User: The target is a bacterial protein annotated as the putative type IV secretion lipoprotein VirB7.

Target sequence: MKKIITFLSIIIFLAGCKNEPKKETFSYKRVQENTEETKTQKSANDVTINSNDQMLFDRSVIKVKSGEPVNLTLYHTGKISKEFMGHNFVLLKEGTDVDDFAQRAMVAKDTDYIPEGDETYAYTKMIGGGESDSITFDSPEPGTYVFLCTFPGHYQIMRGDFIVE

Starting nanobody: QVQLQESGGGLEQPGGSLRLSCATSGVNIRILKIGWYRQAPGKQRELVATFIGDRYTVYADFVEGRFTISRDNAKNTVYLQMNGLRPEDTAVYYCHAIIFDLVTGEANDYWGQGTQVTVSS

The predicted pose of the binder on its target:
């Protein structure tokens, strides 16, 4: 009875937390692994995208995880002003006609080149060289979505896939 | 060393036509954007029409199909054909380009000196 209880107590202790947790590894390893997993998950939905004076994004594919917020920062690494080389990041809803949206966007100066309606999940401000803008939004349902720059004429080159997994 | 040379402005009557030209000089360059802006007295400078890269064109709404931008790549020249001129089209017309320098790896914007278009009322 007492021997069995002692043996079970030792097993429970080793299985429950210590494995070495201690350092024995058990808790210590768990903490490290959790930290690494958290860091990895945060990195996936913490998105940086650059744009420049060559009228390019530095990425054509962005992958994020569903069920978590997306934190996105757009940088304009160039020096040309917003008036002539402005960039934004615009994430379209599934099924949006990209060409139609972009053409309406380029005359929507009064609303920062975002047409009125409900065709976007998220967008940054229009920014010029040396500027940045950050947005936070809920991840869409799993799928593939289009992102683009809506500054007049840019979307033909400045577009890509936003993949939610 | 990049230079934009404009020509073709002048005085015209309503309903008339003018053709503006902008020649680009320079070596080891890639033109990212090139087109036309205008500035009327007391107004801000505004886009008229521009090329984006080689083939895409953007027109301001006020153009209403009256103006056509075209280019001759062999001559590095961009044209603005202006038809159906109105007194409201009276402005200085500027060639504007965004040009990538293949040697330095930098892009810069450049302006022509401007050419006056006057449409009598």
């Amino acid at each position: 009875m007492k021997k069995i209880i002692t043996f079970l107590s030792i097993i429970i202790f080793l299985a429950g937390c210590k494995n070495e947790p201690k350092k024995e590894t058990f808790s210590y390893k768990r903490v490290q692994e959790n930290t690494e997993e958290t860091k990895t998950q945060k990195s996936a939905n913490d998105v940086t995208i650059n744009s420049n004076d060559q009228m390019l994004f530095d990425r054509s594919v962005i992958k994020v995880k569903s069920g978590e917020p997306v934190n996105l920062t757009l940088y304009h690494t160039g020096k040309i002003s917003k008036e002539f080389m402005g960039h934004n990041f615009v994430l379209l809803k599934e099924g949006t006609d990209v060409d139609d949206f972009a053409q309406r966007a380029m005359v929507a100066k009064d609303t920062d080149y975002i047409p009125e309606g409900d065709e976007t999940y998220a967008y940054t401000k229009m920014i010029g060289g040396g500027e940045s803008d950050s947005i936070t939004f809920d991840s869409p349902e799993p799928g593939t979505y289009v992102f683009l720059c809506t500054f007049p004429g840019h979307y033909q080159i400045m577009r890509g896939d936003f993949i939610v997994e | 060393q990049v230079q934009l040379q404009e020509s073709g402005g002048g005085l015209e009557q309503p309903g008339g036509s003018l053709r503006l030209s902008c020649a680009t000089s320079g070596v080891n360059i890639r033109i990212l954007k090139i087109g036309w802006y205008r500035q009327a007295p007391g107004k801000q400078r505004e886009l008229v029409a521009t090329f984006i890269g080689d083939r895409y064109t953007v027109y301001a709404d006020f153009v209403e199909g009256r103006f056509t931008i075209s280019r001759d790549n062999a001559k590095n020249t961009v044209y603005l054909q202006m038809n159906g001129l109105r007194p409201e089209d009276t402005a200085v017309y500027y060639c504007h380009a965004i040009i990538f320098d293949l040697v330095t790896g930098e892009a810069n914007d450049y302006w022509g000196q401007g050419t006056q278009v006057t449409v009598s009322s």

Where does the nanobody sit?

Advisor: On a site made mostly of target loops, around D53 to M55, K79 to M85 and F151 to Q156. All structures and binding effects here are computed, not measured. Numbering runs sequentially along each chain rather than following an antibody scheme, and substitutions are always in the nanobody.

User: The first round is L32I+D109Y. L32 in CDR1 rests against target Q54, while D109 in CDR3 grazes target I80 and F84. Should this pair be avoided?

Advisor: Yes, predicted binding drops sharply, and no reliable complex emerges. Altered branching or a bulky ring could disturb the fit, but neither substitution can be singled out.

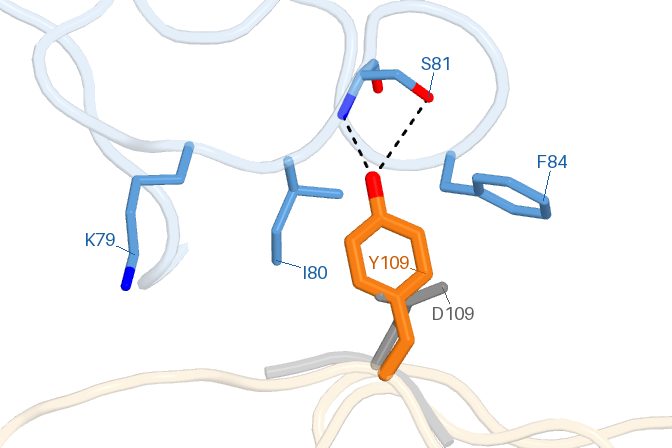
D109Y beside target K79, I80, S81 and F84, with the old side chain gray, the new one orange and the target blue. The close-ups each come from a single predicted structure, whose polar contacts are dashed; the text counts only contacts that most of the models share.

User: Y56 in CDR2 lies against target Q156. Is Y56D a stronger binder than the starting design?

Advisor: No, it is predicted to be far weaker, with no dependable placement. Aspartate probably cannot replace the ring's broad packing surface.

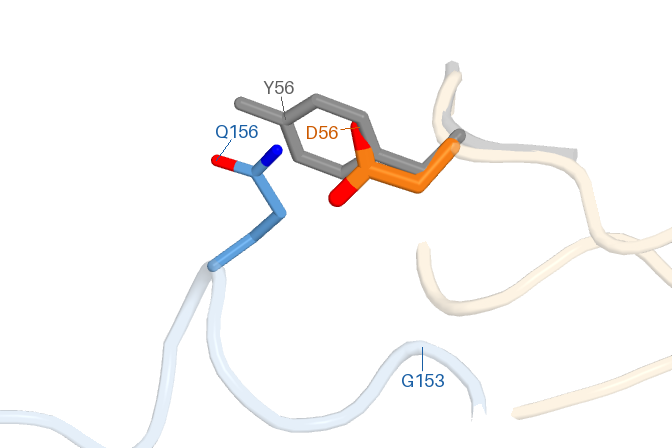
Y56D overlaid on the earlier complex, near target G153 and Q156.

User: Y56L replaces that same neighbor of target Q156 with leucine. Keep or toss?

Advisor: Toss; modelled binding worsens greatly, and the docking is again uncertain. Hydrophobicity alone seems insufficient, suggesting that tyrosine's shape or hydroxyl matters.

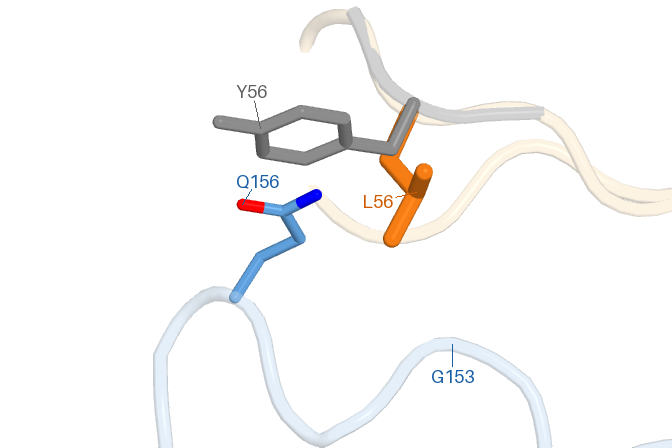
Y56L overlaid on the earlier complex, near target G153 and Q156.

User: F100 in CDR3 presses on target Q54. Would F100T leave binding unaffected?

Advisor: No, predicted binding rises, making this the current lead. T100 only brushes Q54, but the nanobody's G105 backbone gains a hydrogen bond to it. Removing the ring may let the loop approach this polar side chain.

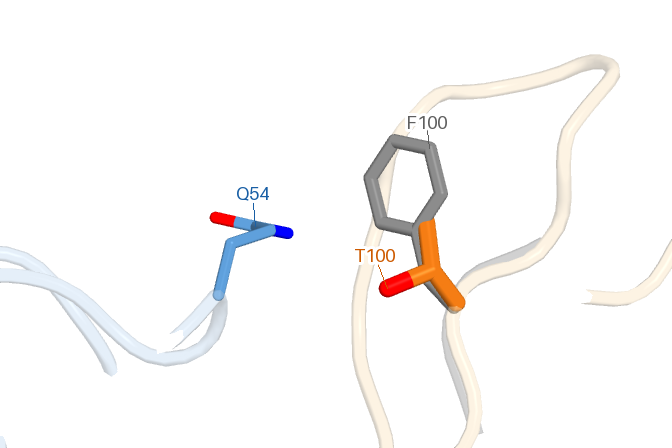
F100T beside target Q54.

User: Should T100D+G105K, which changes both of those contacts with target Q54, be avoided?

Advisor: Yes, computed binding falls steeply, and the nanobody has no convincing placement. New charges or lost glycine flexibility might disrupt the loop.

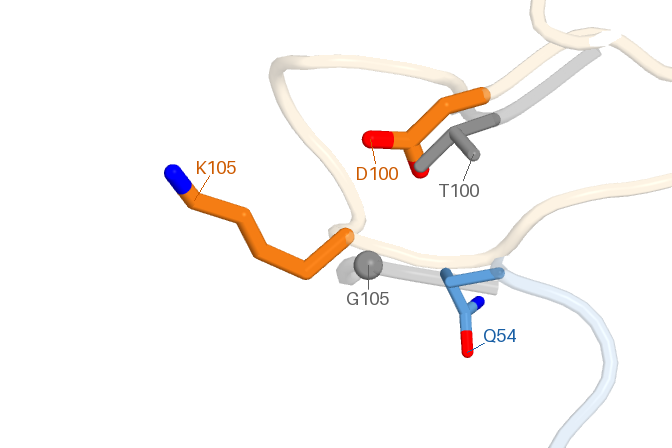
T100D+G105K overlaid on the earlier complex, near target Q54.

User: N108 in CDR3 hydrogen-bonds to target K79. Does N108D bind more strongly than the current lead?

Advisor: No, they are predicted to be about equivalent, so N108 stays. D108 packs against K79 and forms a salt bridge, but the cost of stripping water from the charges may cancel the benefit.

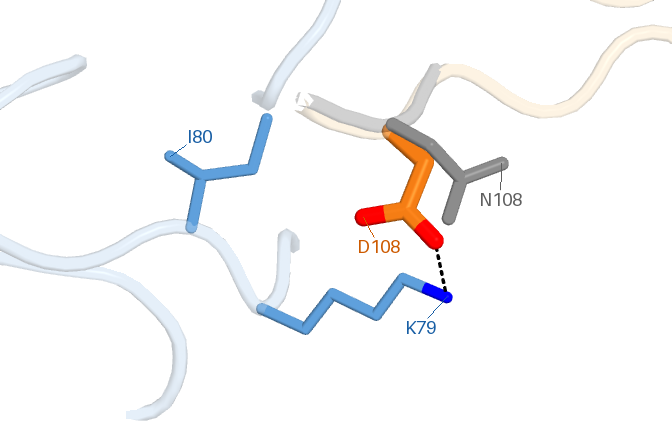
N108D beside target K79 and I80.

User: I52 in CDR2 nestles against target M55 and G153. I52L: keep or toss?

Advisor: Toss; predicted binding worsens. L52 touches the same residues, but the nanobody's Y56 loses a contact it has with target G153 in the current lead. Leucine branches farther from the backbone, which may nudge its neighbor aside.

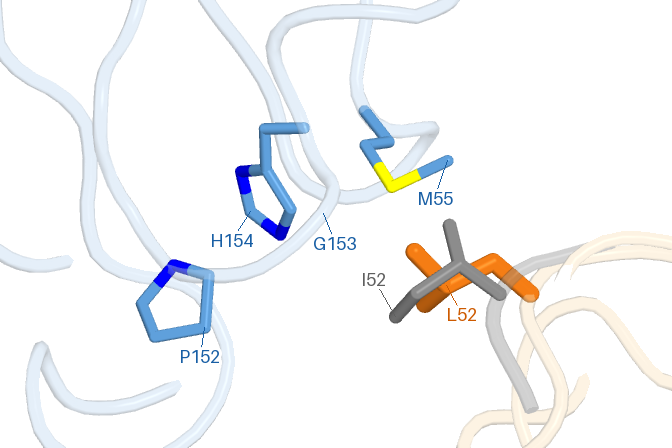
I52L beside target M55, P152, G153 and H154.

User: E106 in CDR3 forms a salt bridge with target K79. Is binding unaffected by E106A?

Advisor: No, it is expected to drop sharply. A106 loses the bridge and only skims target Q54, so that charge pairing probably helps hold the loop.

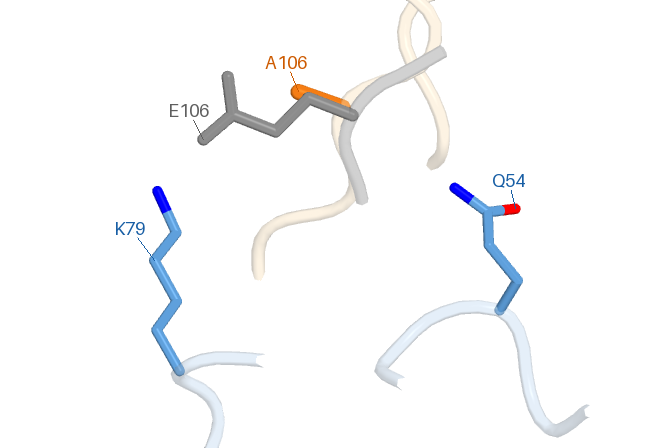
E106A with target Q54 and K79.

User: In CDR3, I98 contacts target I80 and M85, and D109 now leans on I80. Should I98P+D109G be avoided?

Advisor: Yes, modelled binding is much weaker, with no trustworthy complex. Both substitutions remove packing surface and change backbone preferences, so either could be responsible.

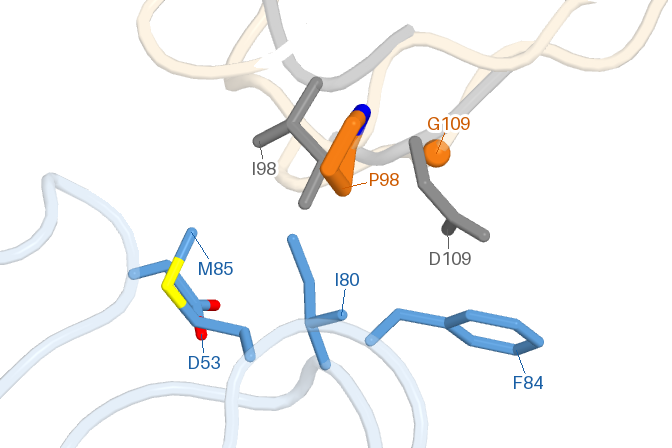
I98P+D109G overlaid on the earlier complex, near target D53, I80, F84 and M85.

User: Y56 touches target G153 and Q156, and I98 meets target I80 and M85. Is Y56L+I98W stronger than the current lead?

Advisor: No, it is predicted to be far weaker, and its position is unresolved. Tryptophan may crowd the patch, but Y56L already fares badly alone, so this says little about I98W.

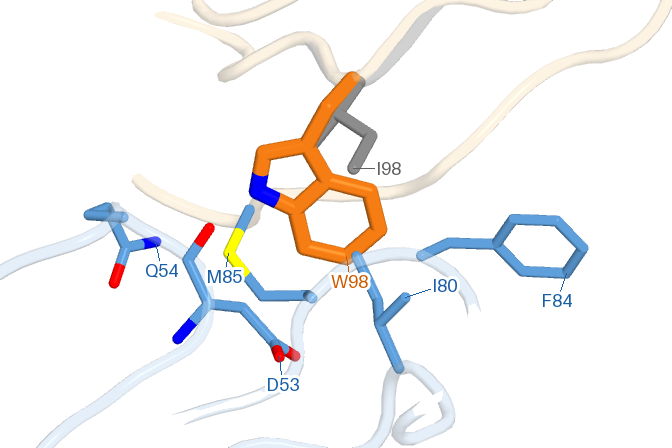
I98W overlaid on the earlier complex, near target D53, Q54, I80, F84 and M85.

User: V58 in CDR2 sits against target M106 and P152, and D109 against target I80. V58D+D109E: keep or toss?

Advisor: Keep; predicted binding improves, and both join the current lead. E109 still meets I80, while D58 only grazes P152. The nanobody's I52 gains P152, and Y56 trades target Q156 for M106 and P152. A contact between nanobody D61 and target V107 disappears. CDR2 may settle better, though the credit cannot be divided.

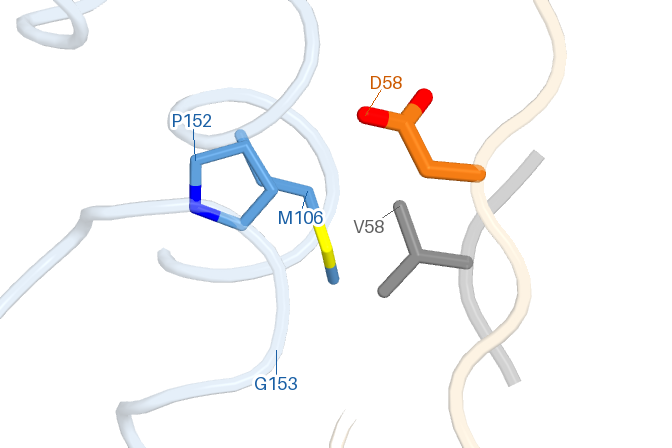
V58D beside target M106, P152 and G153.

User: I52 now touches target P152 and G153. Would I52V leave binding unchanged?

Advisor: No, computed binding rises, and V52 is carried forward. It contacts target M55 and G153. Unlike leucine, valine keeps isoleucine's branch next to the backbone, and its smaller size may fit this spot better.

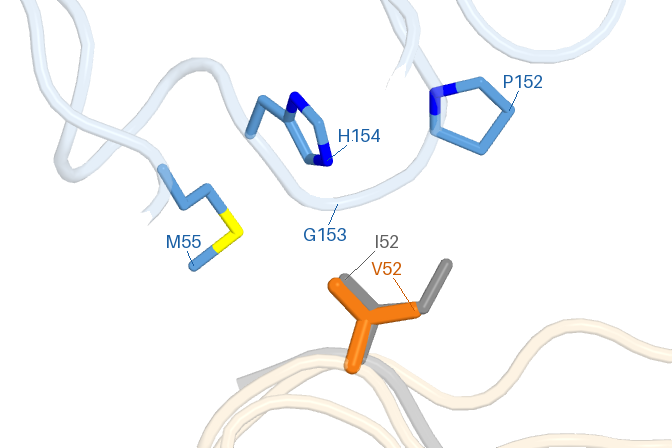
I52V beside target M55, P152, G153 and H154.

User: T100 brushes target Q54, and E109 rests on target I80. Should T100F+E109D, which restores the starting residues, be avoided?

Advisor: Yes, predicted binding drops. F100 packs against Q54, and D109 only skims target I80 and F84. The nanobody's G105 loses its hydrogen bond to Q54, while A107 loses both its Q54 contact and its backbone bond to target K79. This fits the ring holding the loop away, although the shorter acid may contribute.

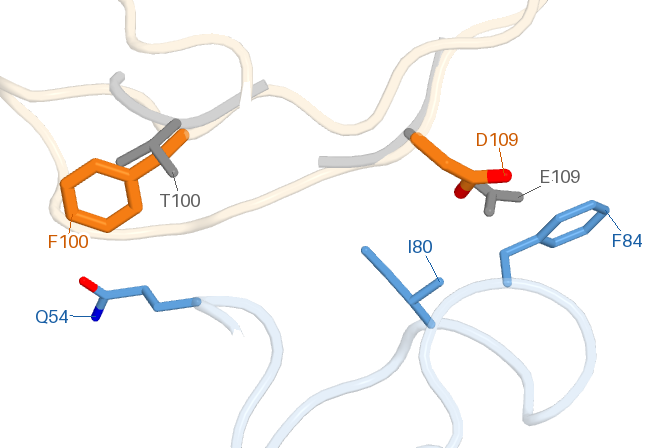
T100F+E109D beside target Q54, I80 and F84.

User: Y56 covers target M106, P152 and G153, and the G105 backbone bonds to target Q54. Is Y56L+G105Q stronger than the current lead?

Advisor: No, it is modelled as weaker. Q105 preserves the backbone bond, but L56 reaches only G153, with the nanobody's D58 picking up M106. Lost ring coverage is the likelier cause, given the earlier Y56L result.

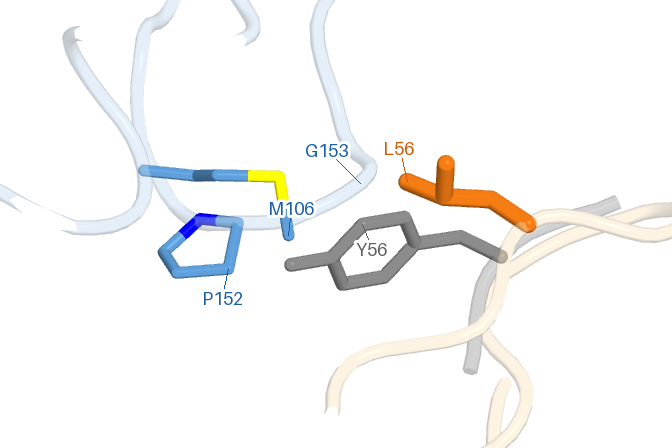
Y56L beside target M106, P152 and G153.

User: H96 in CDR3 lies against target F84. H96T: keep or toss?

Advisor: Toss; predicted binding worsens greatly. T96 makes no lasting target contact, A107 leaves target Q54, and E109 leaves target I80. The nanobody's K33 gains packing and a hydrogen bond with target H154, evidently too little to compensate. Histidine's ring probably supports CDR3 against F84.

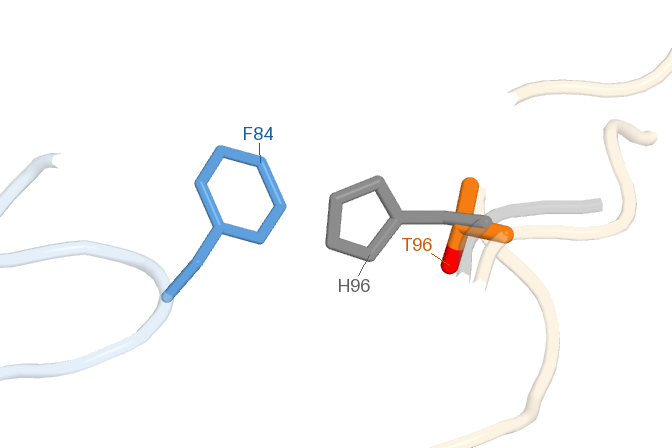
H96T near target F84.

User: Y56 spans target M106, P152 and G153. A107 in CDR3 touches target D53 and Q54, and its backbone bonds to target K79. Would Y56M+A107Q leave binding unaffected?

Advisor: No, it is expected to fall steeply, with no credible docking. Methionine lacks the ring, and glutamine may overfill alanine's space; either could explain it.

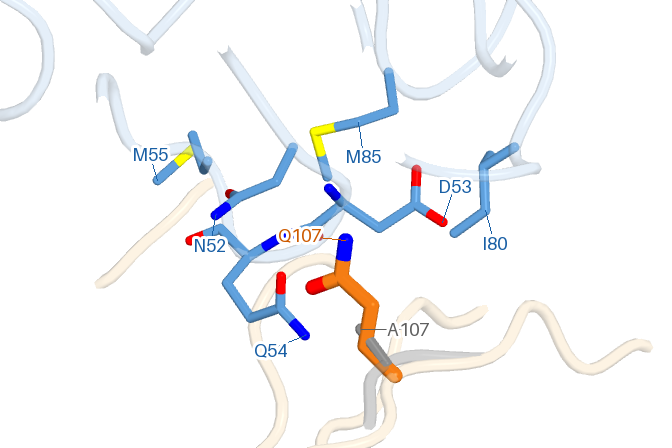
A107Q overlaid on the earlier complex, near target N52, D53, Q54, M55, I80 and M85.

User: E109 rests on target I80. Should E109I be avoided?

Advisor: Not necessarily; it is neutral in the prediction, so E109 stays. I109 contacts target I80 and F84, and the nanobody's K33 gains target M85 and H154, while A107 loses target Q54. These shifts may offset each other, and the charge at 109 seems dispensable.

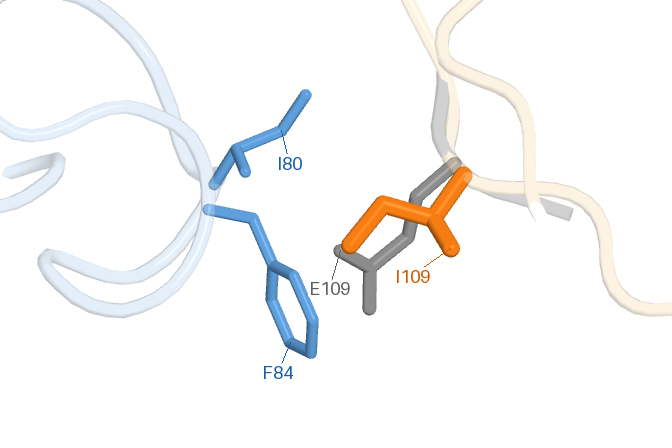
E109I beside target I80 and F84.

User: Which design is best overall, and what does this target want?

Advisor: The best carries I52V+V58D+F100T+D109E and is predicted to bind far better than the start, with a confidently modelled interface.

Final nanobody: QVQLQESGGGLEQPGGSLRLSCATSGVNIRILKIGWYRQAPGKQRELVATFVGDRYTDYADFVEGRFTISRDNAKNTVYLQMNGLRPEDTAVYYCHAIITDLVTGEANEYWGQGTQVTVSS

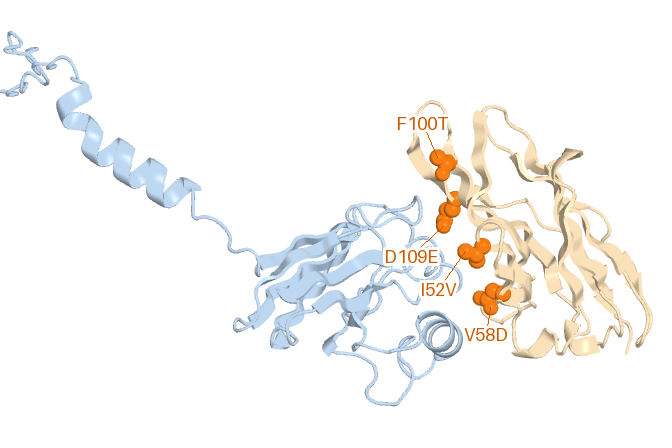
The final complex, with the target pale blue, the nanobody pale orange and side chains that differ from the start as orange spheres.

The predictions favor rings and hydrophobic packing around target F84. Nanobody H96 matters there, joined by I98 and by framework Y37 and W111, which go untested. In CDR2, they favor tyrosine at 56 over target M106, P152 and G153, and a compact valine at 52.

Near target Q54, they favor threonine at 100, leaving room for the G105 backbone bond, with A107 close by. E106 is worth retaining, although its salt bridge to target K79 is not evident in the final model. Position 108 accepts asparagine or aspartate, and 109 glutamate or isoleucine, while D58 is supported only alongside E109.

The predictions argue against removing the rings at 56 or 96, or placing leucine at 52, phenylalanine at 100 or alanine at 106.